# Designing a nanobody against a PemK/MazF family toxin

The target was a type II toxin-antitoxin system PemK/MazF family toxin from Actinomycetota.

Target sequence: MPHRAEIWWAEVPGDKVRPVLVLTRERFIVRLHSVLVAPVTSRVRGIPTEVELTEQDGLPRACAANLDNLFTLRRERLRERIALLPAVRMDEVCRAYRFAAGC

Starting nanobody, numbered sequentially rather than by an antibody scheme: EVQLQESGGGLVQAGGSLRLSCAASGSVSNIYLDGWYRQAPGKQREVVAVIFKSGNTFYVDSVKGRFTISRDNAKNTVYLQMNSLKPEDTAVYYCNVQLERSFDDEEWGKGTLVTVSS

Backbone model:
Amino acid sequence: MPHRAEIWWAEVPGDKVRPVLVLTRERFIVRLHSVLVAPVTSRVRGIPTEVELTEQDGLPRACAANLDNLFTLRRERLRERIALLPAVRMDEVCRAYRFAAGC
Amino acid sequence: EVQLQESGGGLVQAGGSLRLSCAASGSVSNIYLDGWYRQAPGKQREVVAVIFKSGNTFYVDSVKGRFTISRDNAKNTVYLQMNSLKPEDTAVYYCNVQLERSFDDEEWGKGTLVTVSS
Repeated sequence: MPHRAEIWWAEVPGDKVRPVLVLTRERFIVRLHSVLVAPVTSRVRGIPTEVELTEQDGLPRACAANLDNLFTLRRERLRERIALLPAVRMDEVCRAYRFAAGC
Repeated sequence: EVQLQESGGGLVQAGGSLRLSCAASGSVSNIYLDGWYRQAPGKQREVVAVIFKSGNTFYVDSVKGRFTISRDNAKNTVYLQMNSLKPEDTAVYYCNVQLERSFDDEEWGKGTLVTVSS
């Protein structure tokens, strides 16, 4: 069962298994067939729509959640959990999303 | 740098079995997961089976109960045992490894053709 702020290896249709960060509000995850996710990538560009993640976040190397490329996946496609981000990191994620959306 | 060598593909009649192998060499110490993917003509590449470093596995629904992924860590080799093959399993099968060092750091095999005749 995935939870908000978790990073998972996910089955992405048309692609290989990829890491994603779960954004869907916690109380709606069990009610929804799909969840909103941000891809996690090691190609860090250093732009405001990225949140850099490190070994201190429980990840193996420097990488970033990319808030410009949000998408939805069926909940069942989340296959193996990698990490859980603390609330202060999720505040950074929300700021990056607001920048990406022009809010 | 990781190199992948696939083997075991071929032509088989429906109901038959094949075992695919993917041997990894080079800088293999940080492989986090191994996977088998397939691409039929005119279709997108899809995951078939994955095995994580933890030993956890998953399979696409269409192959559950028929295919088994396994790994020999001493040989850095991942296997796909394909039983009860069907014509819709016809595809080029690719192995892929993903490294813990970098989520986008991956290697693909060149592919091995599996053809299942009716």

All structures and binding effects described here were computed, and none was measured.

## 1. Y32→W

The binder's Y32, in CDR1, rested against target W9. With tryptophan there, the design ranked better and became the parent sequence. W32 kept W9 and also reached target L59 and P60, although binder R101 lost a backbone hydrogen bond to target R61. The larger ring probably covered more of this nonpolar patch.

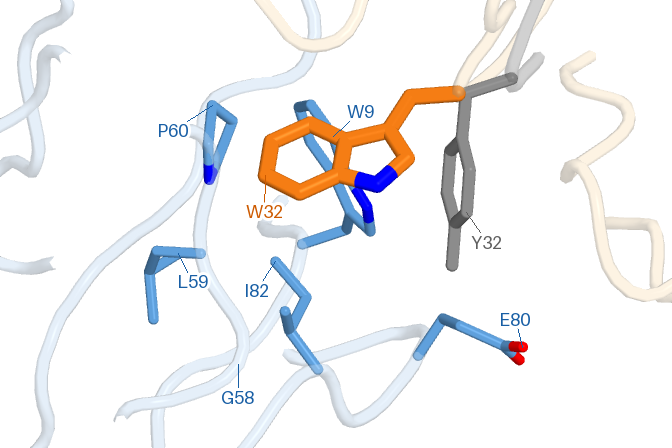
Y32→W among target W9, L59, P60 and I82, with the old side chain gray, the new one orange and target residues blue. These views use one predicted model apiece and draw its polar contacts as dashes; the discussion ignores those that don't recur across predictions.

## 2. S102→G

In CDR3, binder S102 only grazed target S42. Swapping it for glycine left computed binding about the same, and the parent was kept. G102 brushed target S42 and P60, so the serine side chain apparently contributed little.

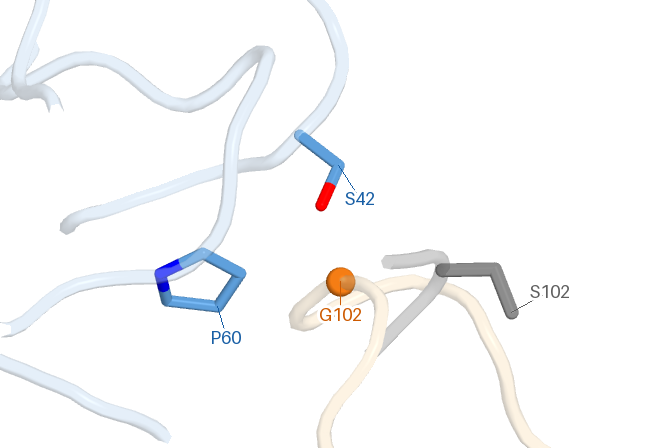
S102→G beside target S42 and P60.

## 3. N56→F

Binder N56, in CDR2, lay against target E80 and hydrogen-bonded to it. The phenylalanine design ranked far worse, and the model could not place it reliably. A bulky ring with no hydrogen-bond donor was probably a poor partner for the carboxylate.

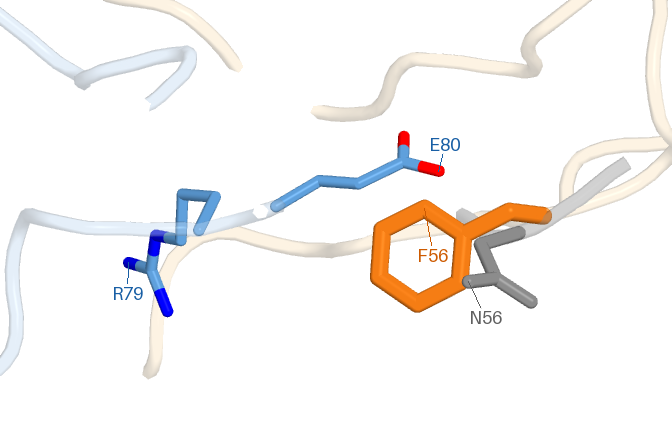
N56→F near target R79 and E80.

## 4. E100→D

The binder's CDR3 residue E100 leaned on target P60. Shortening it to aspartate weakened the modelled interaction. D100 kept the charge but scarcely reached P60, suggesting that the extra methylene had supplied useful contact.

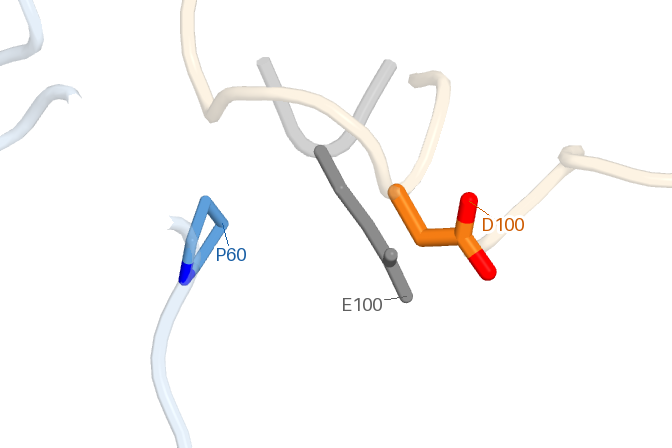
E100→D beside target P60.

## 5. D34→M

Binder D34, in CDR1, had no consistent contact with the target. Computed binding went up with methionine, and this design became the parent sequence.

M34 made no lasting contact either. Binder F103 gained target I82 and lost a backbone hydrogen bond to target K16, but the same shift had brought no benefit in design 2. The contacts therefore left the gain unexplained, though an effect on the binder's own packing was possible.

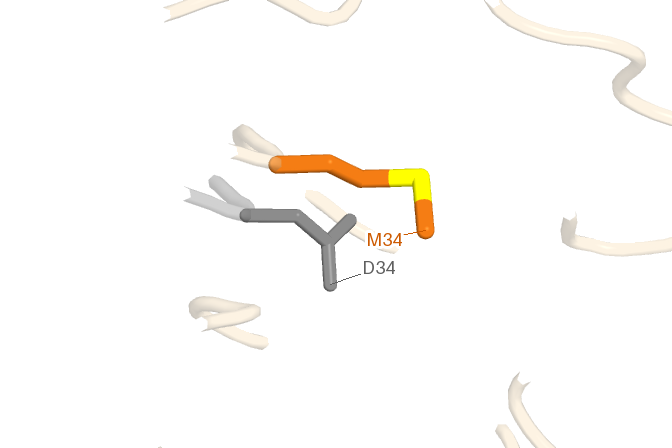
D34→M, with no target residue close enough to be drawn.

## 6. W32→Y

Binder W32 now touched target W9, P60 and I82. Restoring tyrosine made the design far less likely to bind, by the model. Y32 held only W9, and binder F103 lost target L59 and I82. Hydrogen bonds gained elsewhere did not compensate, which supported the value of the larger ring.

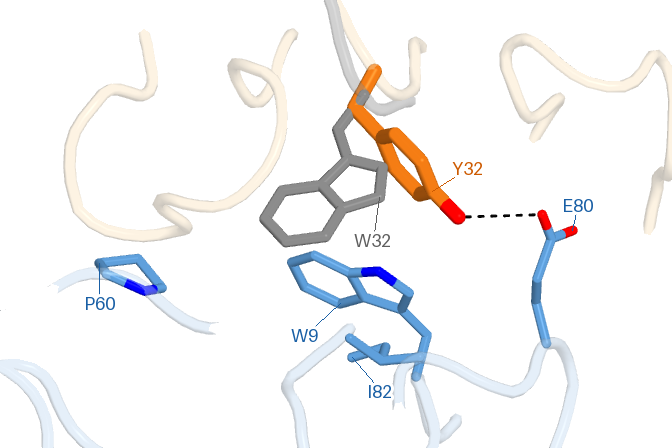
W32→Y among target W9, P60, E80 and I82.

## 7. Q98→K

Binder Q98, in CDR3, sat against target W9. A swap to lysine was computed to be unfavorable. K98 touched target W9 and V17, and CDR3 gained hydrogen bonds, but framework Y37 lost its bond to the target V17 backbone and framework V47 lost target E11. A positive charge near target K16 may also have been costly.

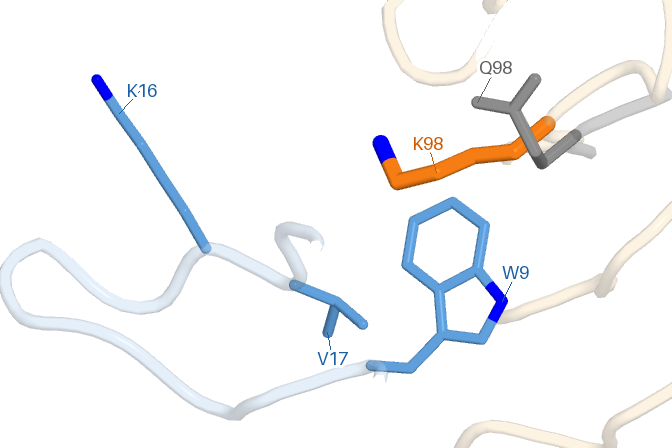
Q98→K near target W9, K16 and V17.

## 8. F58→Q

The ring of binder F58, in CDR2, contacted target E11, V17 and R79. With glutamine, computed binding went down sharply. No dependable binding arrangement emerged, so the new contacts were unknown. The ring had probably provided a broad surface for the valine and the aliphatic stems of the charged residues.

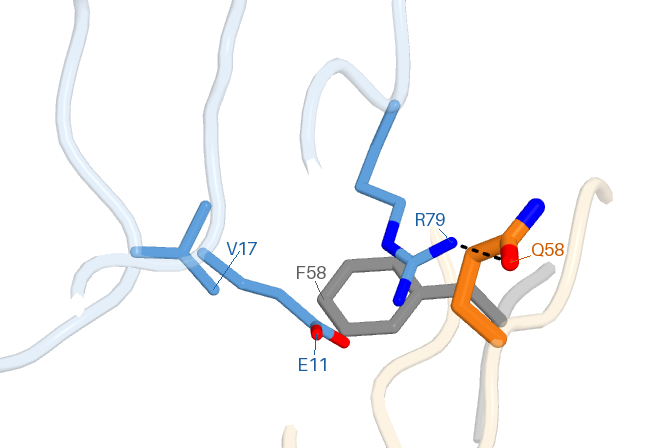
F58→Q near target E11, V17 and R79.

## 9. L33→F and E100→D

Binder L33, in CDR1, rested on target W9, while binder E100 by now only skimmed target P60. The double swap ranked better and became the parent sequence. F33 touched target V17 as well as W9, and D100 stayed marginal. Since E100→D alone had ranked worse, phenylalanine was the likelier source of the gain, although it was never tested alone.

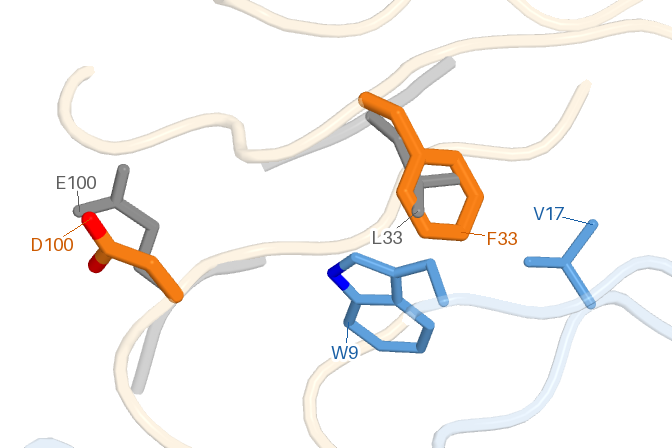
L33→F and E100→D, with target W9 and V17 drawn.

## 10. F58→Q and F103→V

Binder F58 covered target E11, V17 and R79, and CDR3's F103 nestled among target W9, P19, V40, P60, C63 and I82. Replacing both made the modelled interaction much weaker.

Q58 hydrogen-bonded to target E11 but lost V17, and V103 lost W9, V40 and I82. New salt bridges from binder D104 to target K16 and R18 did not rescue the design. F58→Q had already been damaging alone, so the valine's share was uncertain.

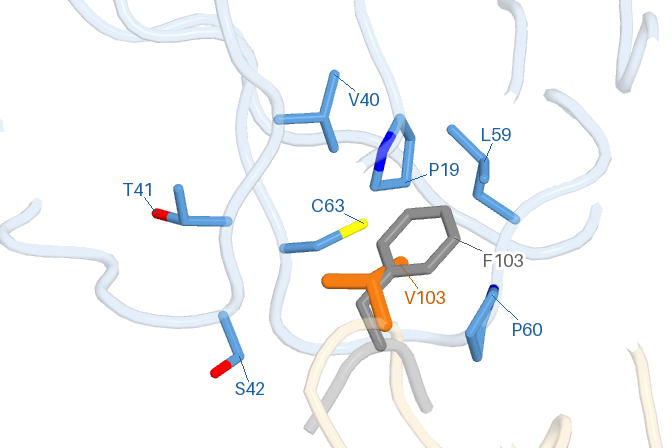
F103→V among target P19, V40, T41, S42, L59, P60 and C63.

## 11. S54→H and D104→Y

Binder S54, in CDR2, hydrogen-bonded to target E80, and CDR3's D104 lay against target S42. Together, the swaps ranked far worse. H54 lost the bond and hardly met E80, while Y104 simply kept the S42 contact. The missing bond was a plausible cause, but neither swap was isolated.

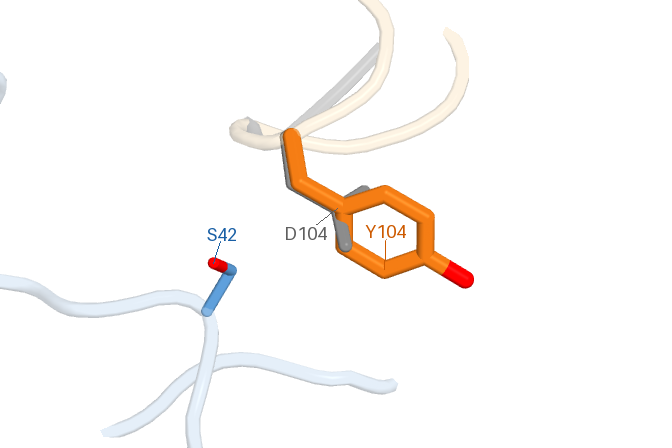
D104→Y beside target S42.

## 12. S102→A and F103→D

Binder S102 lightly brushed target S42, P60 and R61, while F103 filled the nonpolar pocket. This pair of swaps was computed to be strongly unfavorable.

A102 remained peripheral. D103 formed a salt bridge with target R18 and hydrogen bonds with K16 and S42, but of the ring's partners it kept only P19. Because position 102 had tolerated glycine, vacating the pocket was the likelier cause.

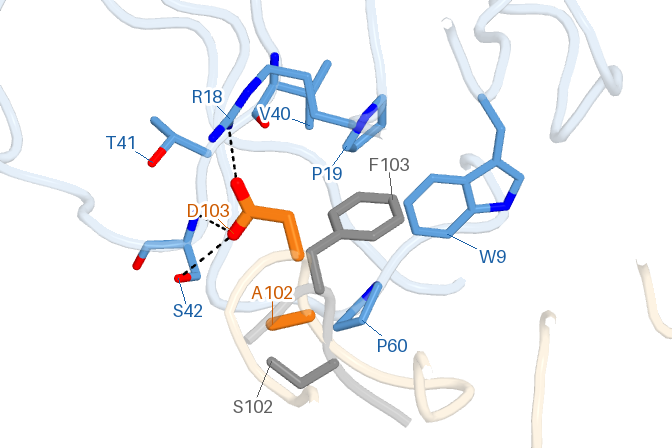
F103→D and S102→A near target W9, R18, P19, V40, T41, S42 and P60.

## 13. E106→G

Binder E106, in CDR3, lay along target K16 and formed a salt bridge with it. Computed binding went down with glycine. G106 made only faint contact with K16, and new hydrogen bonds from binder D104 apparently could not replace the charge pair. Added loop flexibility may also have mattered.

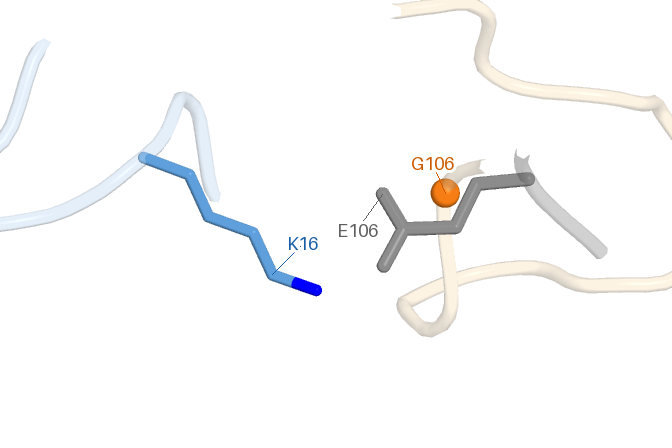
E106→G beside target K16.

## 14. Q98→Y

Binder Q98 still touched target W9. Tyrosine in its place ranked far worse. Y98 kept W9 and added a hydrogen bond to target K16, so the contacts did not explain the drop. Like lysine, it may have fitted this space less well than glutamine.

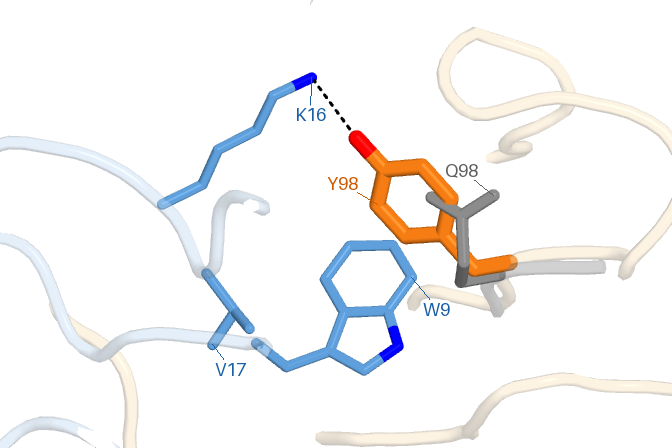
Q98→Y near target W9, K16 and V17.

## 15. F58→D

Binder F58 spanned target E11, V17 and R79. With aspartate, the design was much less likely to bind, by the model. D58 formed a salt bridge with R79 but lost V17 and brought a negative charge close to E11. As with glutamine, a polar group seemed unable to stand in for the ring.

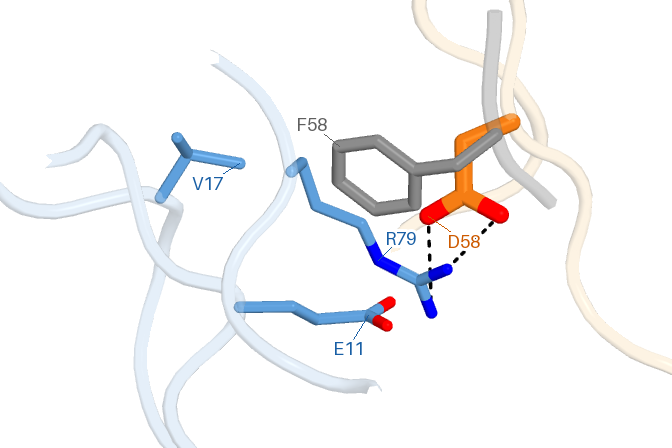
F58→D near target E11, V17 and R79.

## 16. F33→L and R101→Q

Binder F33 lay against target W9 and V17, while CDR3's R101 grazed target P60 and R61. The modelled interaction got weaker after the two swaps. L33 kept both partners, Q101 had no stable contact, and binder F103 lost target V40 and I82. Phenylalanine at 33 may have helped seat F103, but R101→Q could also have been responsible.

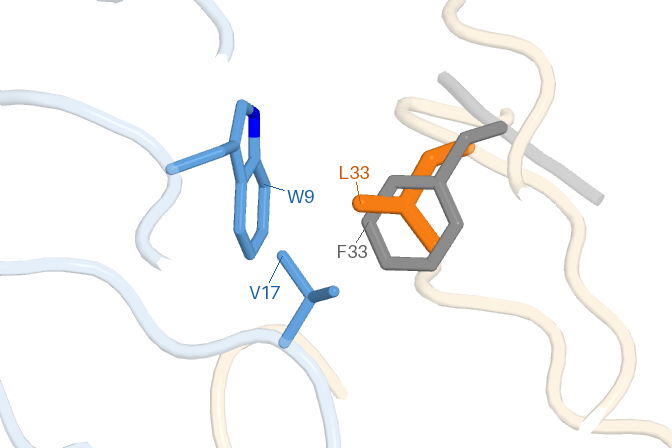
F33→L beside target W9 and V17.

## What the predictions favor

Design 9 was the best overall, carrying Y32→W, L33→F, D34→M and E100→D. It ranked far better than the start, and its interface was predicted with confidence.

Final sequence: EVQLQESGGGLVQAGGSLRLSCAASGSVSNIWFMGWYRQAPGKQREVVAVIFKSGNTFYVDSVKGRFTISRDNAKNTVYLQMNSLKPEDTAVYYCNVQLDRSFDDEEWGKGTLVTVSS

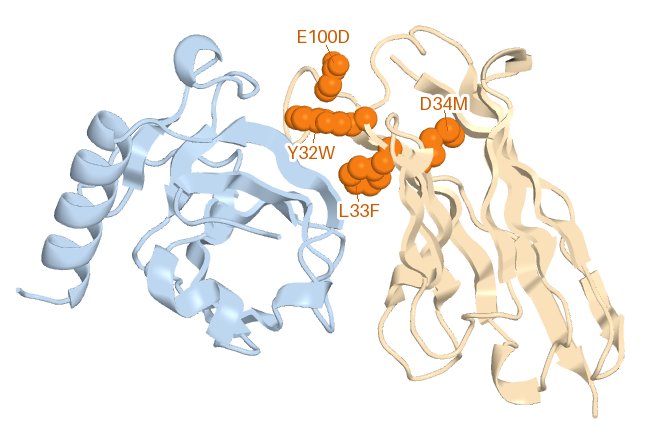
The final complex, with the target pale blue, the binder pale orange and side chains that differ from the start as orange spheres.

The predictions favored large aromatic side chains around target W9: binder W32 reaching toward P60 and I82, probably F33 toward V17, and F103 in the pocket lined by P19, V40 and C63. They also favored binder F58 across target E11, V17 and R79, and methionine over aspartate at binder position 34, for unclear reasons.

Polar target residues appeared to need matched partners, with the small donors S54 and N56 for target E80 and acidic E106 for target K16. Binder position 98 did best as glutamine, while 102 tolerated glycine.

The predictions argued against bulky rings facing target E80, lysine or tyrosine at binder position 98, and trading aromatic packing for hydrogen bonds or salt bridges.